The target is the HTH-type transcriptional repressor GlcR from Eubacteriales.

Target sequence: MRSGERQAQILESMKRTDSISVNDLLKMLPASPATIRRDITALERAGKIRKARGKIFLEDISRAPAYELRDAMHDDEKKRIGKAAAALVKEGDSIIIDAGTTALALAENLRDRQHLSVITNSIPVAYVFNATAVNVFLCGGMLEDMALVDDDAVQFFASHQVDKAFVGASGVRGSVGLTVVSPFQFAVKKQMIASAREVYALLDESKFHIMGVNLFADFNELTGIITSRSIASEQLLARLEQENIEVIYSE

Starting nanobody, numbered sequentially like the target: DVQLVESGGGLVQAGGSLRLSCAASGFTISDYKMYWGRQAPGKGREWVSGIHWSGFFKAYASSVKGRFTISRDNAKNTLYLQMNNLKPEDTALYYCVKLAHPPGSPYDGDDAPVYWGQGTQVTVSS

Modelled complex:
């Protein structure tokens, strides 16, 4: 069986459940394990599947970025938000940095700081500061999607009071507040907000068009919002002004 | 094609118990984060309890902790919510939720779409 025909067979087998274990593929196909692993690698490089936890999954091209897009980490909007957020960080600050690609962009703009303490639940954020002068505290907990969650993570944040927190969100609920999709991140995000004197939300333009599901913060719990574009909702803008919440537009 | 079908709701007196079921098809529930949400009359949707794909980590909203237990049966591809010591405040439409992204999704999973069922009504009389 030719490689192209075998790869098409792999993809066809996934249409009903969008995932299959590598071990099951090895049992189903008339090819060596090495051959099947090469096929999986080729499909992954083509952005058609993603490999995790001994299984392969169909790539949701409309939502999940391809490996190359995520590896590059240079969405211009997120870079601009990260740079604007970094300008708020003063020498000597202690800060919380949330998980997510926008929070990672903030971390990348802070690598050269000399007197900065960072508390995070994000593996990528912690890694950015490897071999730098920044003092990093990575919480314990269960690893989920490159972020540490569970009660151990929540307790770690609860035991500290920091100067600033920079948090992400799944979206907004009208003029009410910030939402998160995952209940496992809910408690950690709430605690990050409770543990900081000043709280800034890092919101790219898309977040204002997503109503979201699980409200974790009212807008009145925020000091400011950092975003790359003007907020189109007049109702939201009026609420933010009424509550004295600063809107910081990145360049 | 993803389907989530909730059942097990009904009318119950305060202090009673119900067990909700969510039969899933079109995906394997142990590959995804799953949770129960609810919507009370005149209120927004809120999460109730979640279960991680590992099965090891379970989360509960503070209003239900100690009274509700989430579980699943992977062989039946079914999610459960055992609700004990029910209160009138628990009256709501209960629905199960599947996150769209599989494990290892992008870091900004905050913008991932969700799928939810039609729900099952729970009414707790005082």
């Amino acid at each position: 069986m030719r490689s192209g025909e075998r790869q098409a067979q792999i993809l066809e087998s996934m249409k009903r459940t969008d995932s299959i274990s590598v071990n099951d593929l090895l049992k189903m196909l008339p090819a060596s394990p090495a051959t099947i692993r090469r096929d999986i690698t080729a499909l992954e490089r083509a952005g058609k599947i993603r490999k995790a936890r001994g299984k392969i999954f169909l790539e949701d091209i409309s939502r999940a970025p391809a490996y190359e897009l995520r590896d590059a980490m240079h969405d211009d909007e997120k870079k601009r938000i990260g740079k604007a957020a970094a300008a708020l960080v003063k020498e000597g600050d202690s800060i919380i940095i949330d998980a997510g690609t926008t929070a990672l962009a903030l971390a990348e703009n802070l690598r050269d700081r000399q007197h900065l303490s960072v508390i995070t639940n994000s593996i990528p954020v912690a890694y950015v500061f490897n071999a730098t002068a920044v003092n990093v505290f990575l919480c314990g907990g269960m690893l989920e999607d490159m972020a540490l969650v569970d009660d151990d993570a929540v307790q770690f944040f609860a035991s500290h009071q920091v100067d600033k927190a920079f948090v992400g969100a799944s979206g907004v609920r009208g003029s009410v507040g910030l939402t998160v999709v995952s209940p496992f991140q809910f408690a950690v995000k709430k605690q990050m907000i409770a543990s900081a004197r000043e709280v800034y939300a890092l919101l790219d333009e898309s977040k204002f068009h997503i109503m979201g599901v699980n409200l974790f913060a009212d807008f009145n719990e925020l000091t400011g919002i950092i975003t790359s574009r003007s907020i189109a909702s007049e109702q939201l803008l009026a609420r933010l002004e009424q509550e004295n919440i600063e809107v910081i537009y990145s360049e | 094609d993803v389907q989530l079908v909730e059942s097990g709701g009904g009318l119950v007196q305060a202090g009673g118990s119900l067990r909700l079921s969510c039969a899933a098809s079109g995906f394997t529930i142990s590959d995804y984060k799953m949770y129960w949400g609810r919507q009370a009359p005149g209120k927004g949707r809120e999460w109730v309890s979640g279960i991680h794909w590992s099965g090891f980590f379970k989360a509960y909203a503070s209003s239900v902790k100690g009274r509700f237990t989430i579980s699943r049966d992977n062989a039946k591809n079914t999610l459960y919510l055992q609700m004990n010591n029910l209160k009138p405040e628990d009256t709501a439409l209960y629905y199960c939720v599947k996150l769209a992204h599989p494990p290892g999704s992008p870091y900004d999973g905050d913008d991932a779409p969700v799928y939810w069922g039609q729900g099952t009504q729970v009414t707790v009389s005082s």

Every structure and binding outcome described here is a computational prediction, not a measurement.

## Step 1: D111Q

The binder's Asp111, in CDR3, only grazes target Lys207. With D111Q, predicted affinity is essentially unchanged. Gln111 hydrogen-bonds to target Arg70, apparently exchanging one marginal contact for another, and the starting sequence remains the working design.

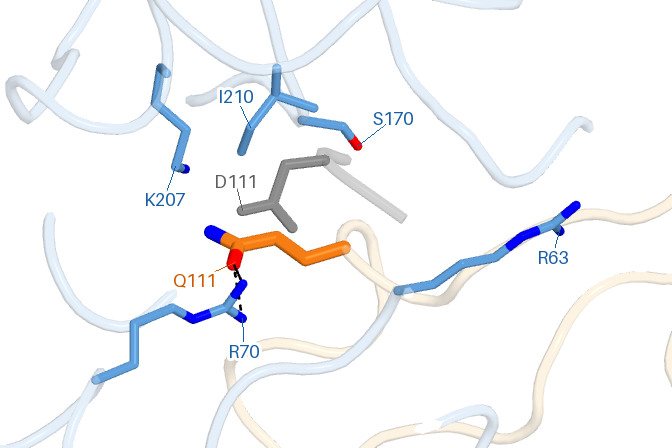
D111Q near target Arg70 and Lys207, with the old side chain gray, the new one orange and target residues blue. Here and below, any dashes link polar atoms that lie close in one sampled model; a bond that most other predictions lack is treated as absent in the text.

## Step 2: G104L/Y107E/G109N

In CDR3, Gly104 makes a backbone hydrogen bond to target Asp145, Tyr107 lies against target Gly100, Thr101 and Pro124, and Gly109 skims target Val181. The triple swap is neither superior nor inferior by the score and is set aside. Leu104 meets target Arg50, Glu107 pairs its backbone with target Gly100 and Thr101, and Asn109 hydrogen-bonds to target Ser170 and Gln185. Gains and losses may cancel.

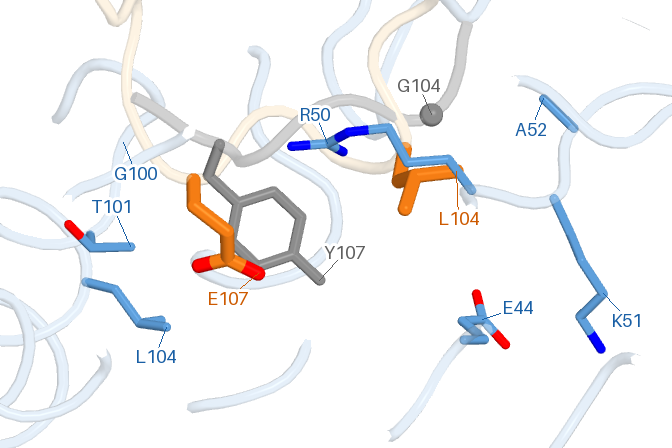
Y107E and G104L, with target Arg50, Gly100 and Thr101.

## Step 3: W53Y

Trp53 of CDR2 rests against target Arg53. W53Y is computed to be neutral and is not kept. The smaller tyrosine finds no lasting partner, which suggests that the tryptophan's contact with the arginine contributes little.

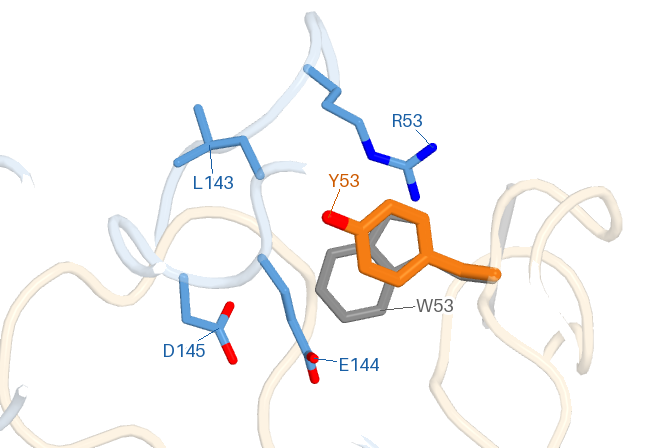
W53Y beside target Arg53 and Glu144.

## Step 4: G109P

Gly109 of CDR3 has only its faint contact with target Val181. G109P raises predicted affinity and enters the working design. The proline lightly touches target Ala99, Gly100, Asp145, Val181 and Gln185. Its neighbor Asp108 settles against target Gly100 and Thr101, while the binder's Tyr107 leaves target Thr101 and Pro124. Since proline restricts the backbone and its own contacts are light, the benefit probably comes from shaping the loop.

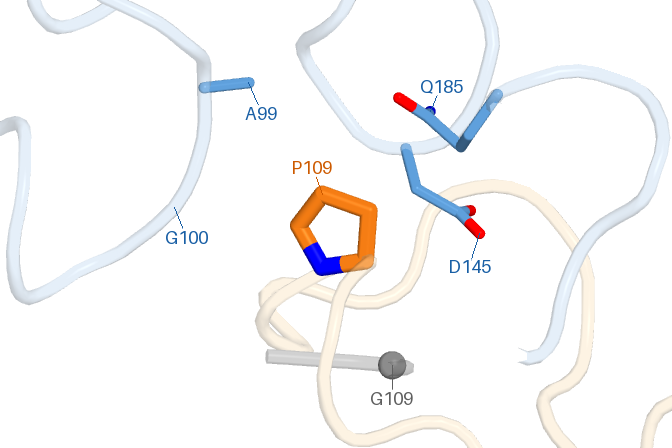
G109P among target Ala99, Gly100, Asp145 and Gln185.

## Step 5: F57M

The binder's Phe57, in CDR2, contacts target Met142, Asp150 and Phe184. F57M is expected neither to help nor to hurt, so phenylalanine stays. Methionine covers the same residues along with target Val149, implying that this largely hydrophobic patch does not require a ring at this position.

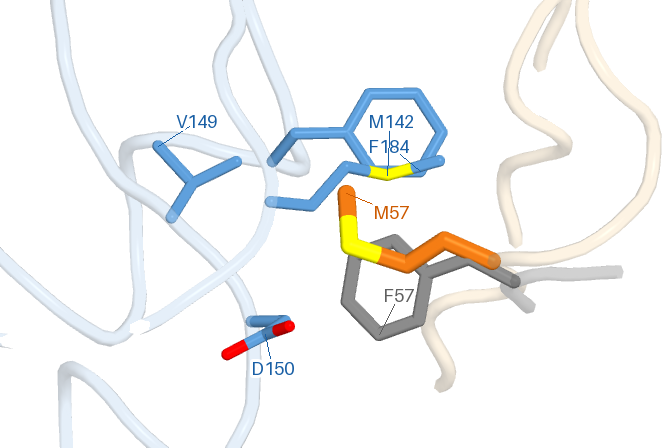
F57M with target Met142, Val149, Asp150 and Phe184.

## Step 6: D110V/Y115F

Asp110 of CDR3 forms a salt bridge with target Lys189, makes a backbone hydrogen bond to target Ser170 and touches target Ala169, although it lies near the like-charged target Asp98. Tyr115, in the same loop, brushes target Asp60. The pair of swaps is computed to be unfavorable and is dropped. The binder shifts, leaving Val110 in faint contact with target Arg70 and Phe115 without a steady partner, and Asp108 loses its hold on target Gly100 and Thr101. The missing salt bridge is a plausible cause, though neither swap is isolated.

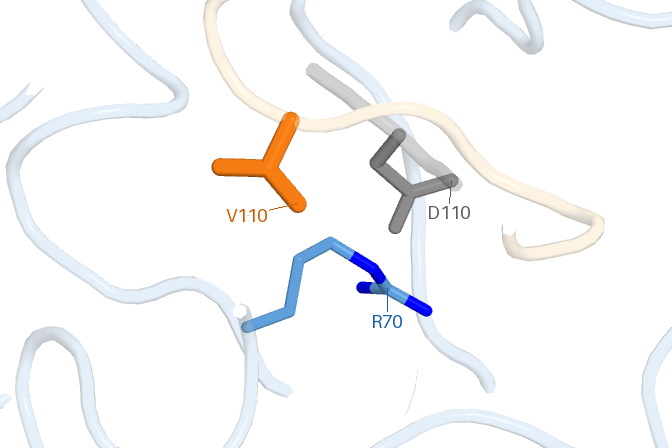
D110V near target Arg70, with the old binder laid onto the new pose.

## Step 7: T28Y/Y35R

In CDR1, Thr28 has no consistent target contact, whereas Tyr35 lies against target Pro183 and hydrogen-bonds to target Asn214 and the backbone of Val181. Predicted affinity falls sharply, and both swaps are discarded. In a shifted pose, Tyr28 grazes target Ser19 and Lys55, while Arg35 touches target Phe184 and forms a salt bridge with Glu144. The binder's Lys33 and His52 both lose target Phe184. The new charge pair seems a poor substitute for the tyrosine's packing and hydrogen bonds, although T28Y may share the blame.

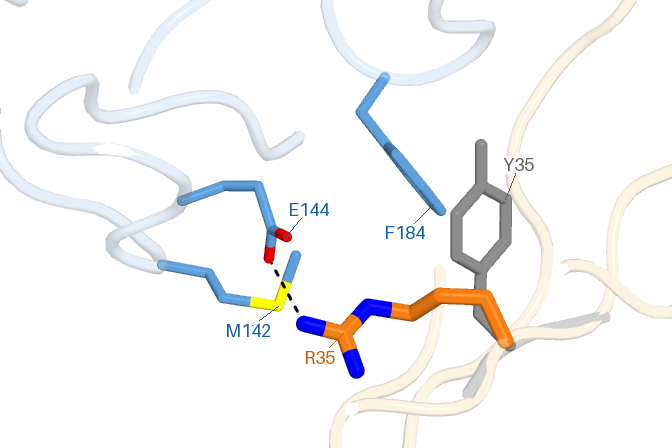
Y35R with target Met142, Glu144 and Phe184, the old binder laid onto the new pose.

## Step 8: Y115W

Tyr115 of CDR3 sits at the margin of the interface, just reaching target Asp60. Y115W leaves the design level by the score and is not adopted. The larger ring leans on target Arg63, and the binder's Asp111 gains a salt bridge to target Lys78, but these additions bring no evident advantage.

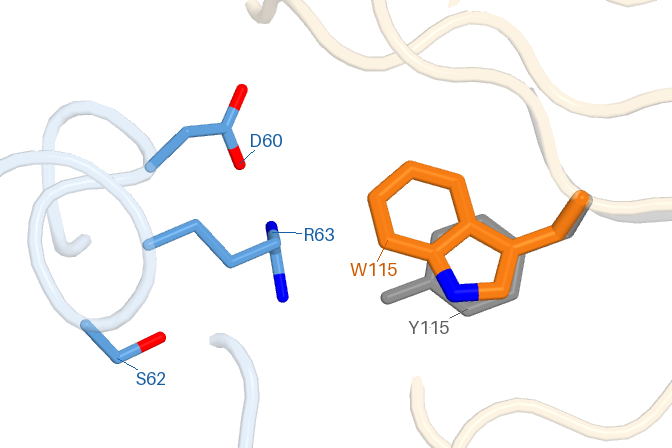
Y115W beside target Asp60, Ser62 and Arg63.

## Step 9: H52F/W53P

In CDR2, His52 contacts target Met142 and Phe184, and Trp53 contacts target Arg53. Predicted affinity holds steady, and the working design stands. The pose shifts, with Phe52 adding target Glu144 and Pro53 making no stable contact. The binder's Asp108 and Asp111 form salt bridges to target Lys78, and Asp110 hydrogen-bonds to the backbone of target Ala169. Position 53 again looks dispensable, unless a loss there masks a gain at 52.

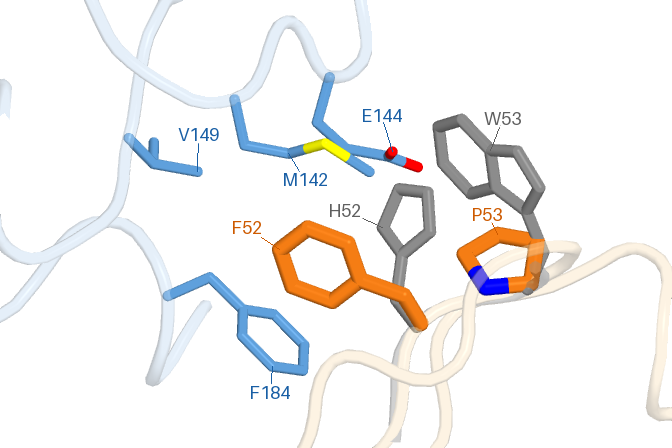
H52F and W53P near target Met142, Glu144 and Phe184, with the old binder laid onto the new pose.

## Step 10: D110K/Y115Q

These CDR3 swaps replace Asp110, the partner of target Lys189, Ser170 and Ala169, and Tyr115, which skims target Asp60. The variant is far inferior by the score and is abandoned. It cannot be placed reliably on the target, so its contacts are unknown. Repulsion between the new lysine and target Lys189 is a reasonable guess, but Y115Q may also contribute.

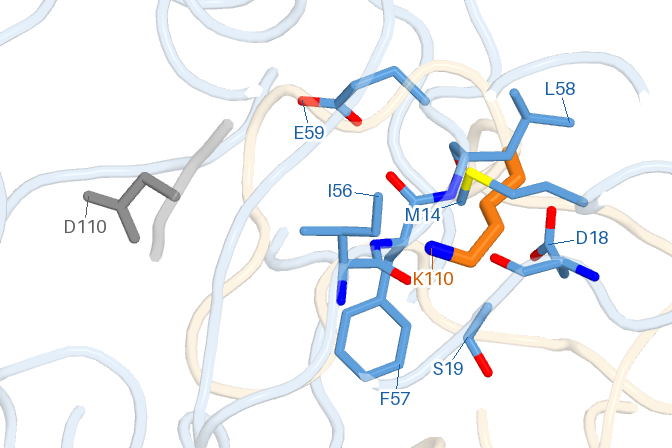
D110K with target Asp18, Ser19, Phe57 and Glu59, the variant laid onto the earlier design's pose.

## Step 11: Y107T

In the working design, Tyr107 of CDR3 hydrogen-bonds to target Arg50 and Glu59 and lies against target Arg50 and Tyr67. Y107T is computed to make little difference and is not retained. The pose moves, and threonine keeps only a glancing contact with target Asp145. The contacts do not explain why so much can be lost at so little cost.

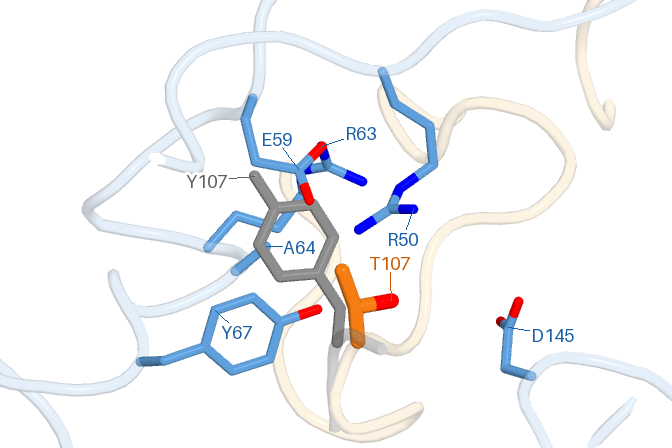
Y107T with target Arg50, Glu59, Tyr67 and Asp145.

## Step 12: K33T/H52F/V114I

Lys33 of CDR1 forms salt bridges with target Glu144 and Asp145 and touches target Phe184. His52 of CDR2 meets target Met142 and Phe184, and Val114 of CDR3 grazes target Val181. Together the swaps are expected to help, and all three join the working design.

Thr33 gives up the salt bridges but keeps target Phe184, Phe52 adds target Glu144, and Ile114 fits against target Val181 and Val213, the latter no longer touched by the binder's Trp116. The CDR3 bonds to target Lys78 and Ala169 from step 9 reappear. A better match to this largely nonpolar surface may explain the gain, but no single swap can be credited.

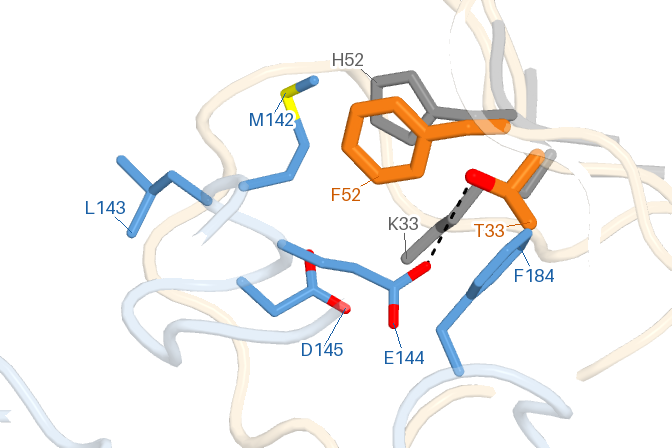
H52F and K33T with target Met142, Glu144, Asp145 and Phe184.

## Step 13: H101R

His101 of CDR3 lies against target Asp145. Predicted affinity neither rises nor falls appreciably with H101R, and the working design is unchanged. Arginine does form a salt bridge with that aspartate, but the cost of stripping water from both charges may offset it. The binder's Asp31 also loses its packing against target Lys55.

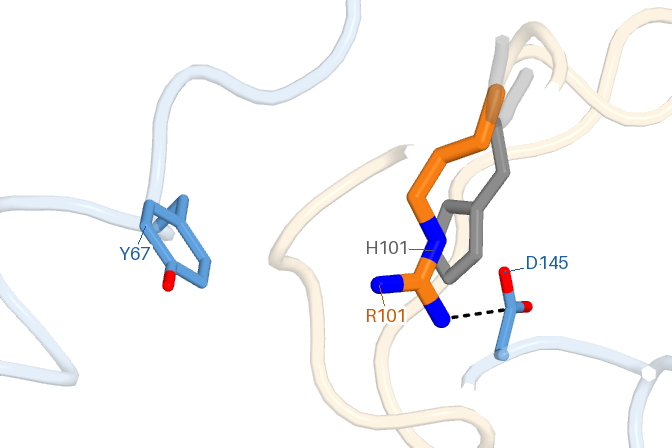
H101R beside target Tyr67 and Asp145.

## Step 14: A100G/H101R

Here the swap of His101, which contacts target Asp145, is combined with one at Ala100, a CDR3 residue without a regular partner. The combination is computed to be favorable and becomes the working design. Gly100 brushes target Asp60. Arg101 now rests on target Phe57 and makes a backbone hydrogen bond to target Asp60, despite the nearby positive charges of target Arg50 and Arg53, and the binder's Tyr107 gains target Met146. Because H101R alone is neutral, the glycine seems to matter, by itself or by giving the loop freedom to reposition the arginine.

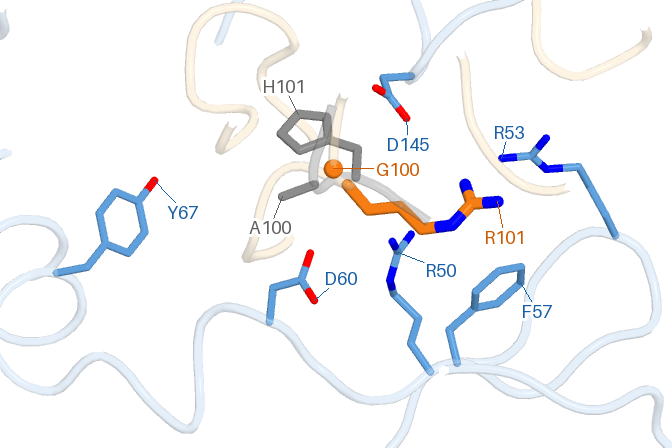
H101R and A100G with target Arg50, Arg53, Phe57 and Asp60.

## Step 15: Y35L/D111E

Tyr35 of CDR1 still engages target Val181, Pro183 and Asn214, and Asp111 of CDR3 now forms salt bridges with target Lys78 and Lys207. The swaps are expected to hurt severely and are rejected. In a shifted pose, Leu35 keeps target Pro183 but lacks the hydroxyl for the hydrogen bonds. Glu111 keeps its salt bridges but approaches the acidic target residues Asp71 and Asp204. Either could be responsible, although step 7 also links the loss of Tyr35 to a large decline.

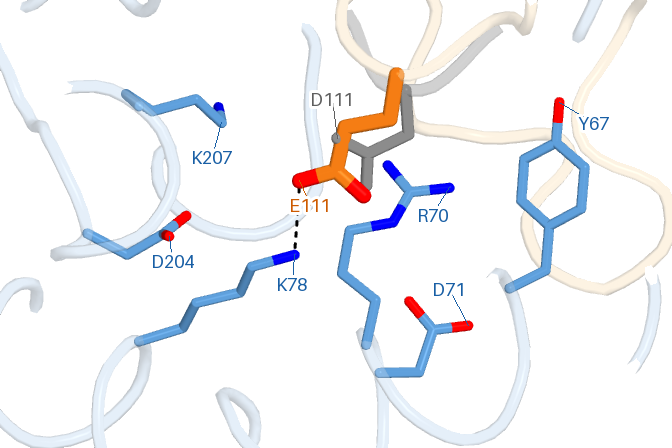
D111E among target Asp71, Lys78, Asp204 and Lys207.

## Step 16: D110Y

Asp110 of CDR3 holds its salt bridge to target Lys189 and its hydrogen bonds to target Ala169 and Ser170. With D110Y, predicted affinity falls steeply, so aspartate stays. Tyrosine hydrogen-bonds to target Asp98 and Lys189 and spreads over target Gly100, Gly168, Ala169, Ser170 and Val180, but the pose shifts and the salt bridge is gone. Broader contact apparently cannot replace a compact negative charge, a reading consistent with the valine and lysine variants.

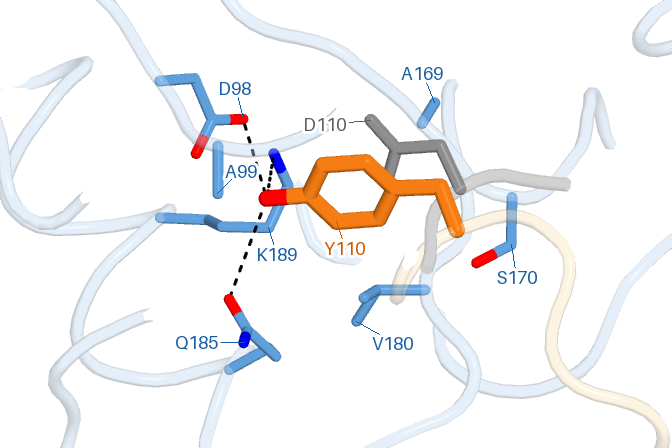
D110Y with target Asp98, Ala169, Ser170, Val180 and Lys189.

## What the target favors

The best design comes from step 14 and carries K33T/H52F/A100G/H101R/G109P/V114I. It is far superior to the start by the score, and its interface is predicted with confidence.

Final sequence: DVQLVESGGGLVQAGGSLRLSCAASGFTISDYTMYWGRQAPGKGREWVSGIFWSGFFKAYASSVKGRFTISRDNAKNTLYLQMNNLKPEDTALYYCVKLGRPPGSPYDPDDAPIYWGQGTQVTVSS

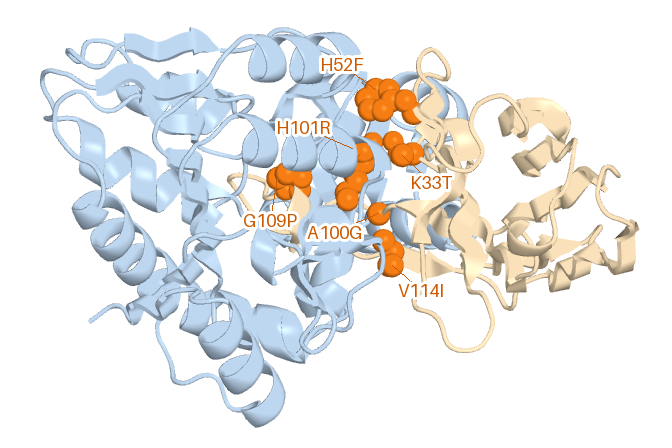
The whole final complex, with the target pale blue, the binder pale orange and side chains that differ from the start as orange spheres.

The predictions favor a small acidic residue at binder position 110, facing target Lys189, and a tyrosine at 35, whose ring meets target Pro183 and which hydrogen-bonds to target Val181 and Asn214. Every variant replacing either fares worse, although only D110Y is tested alone. The framework's Trp47, never varied, also covers target Pro183, Phe186 and Asn214.

Around target Met142, Val181, Phe184 and Val213, the predictions favor uncharged, mostly hydrophobic binder side chains: Thr33, Phe52 and Ile114 as a set, and phenylalanine or methionine at 57. In CDR3 they favor proline at 109 and glycine at 100 alongside Arg101, probably for loop shape, with Asp111 left facing target Lys78 and Lys207. Binder positions 53, 107 and 115 appear more tolerant.

The changes to avoid are those that remove the charge at 110 or the tyrosine at 35. Nor is an added salt bridge or a bulkier side chain reason enough for a swap, since neither reliably raises predicted affinity for this target.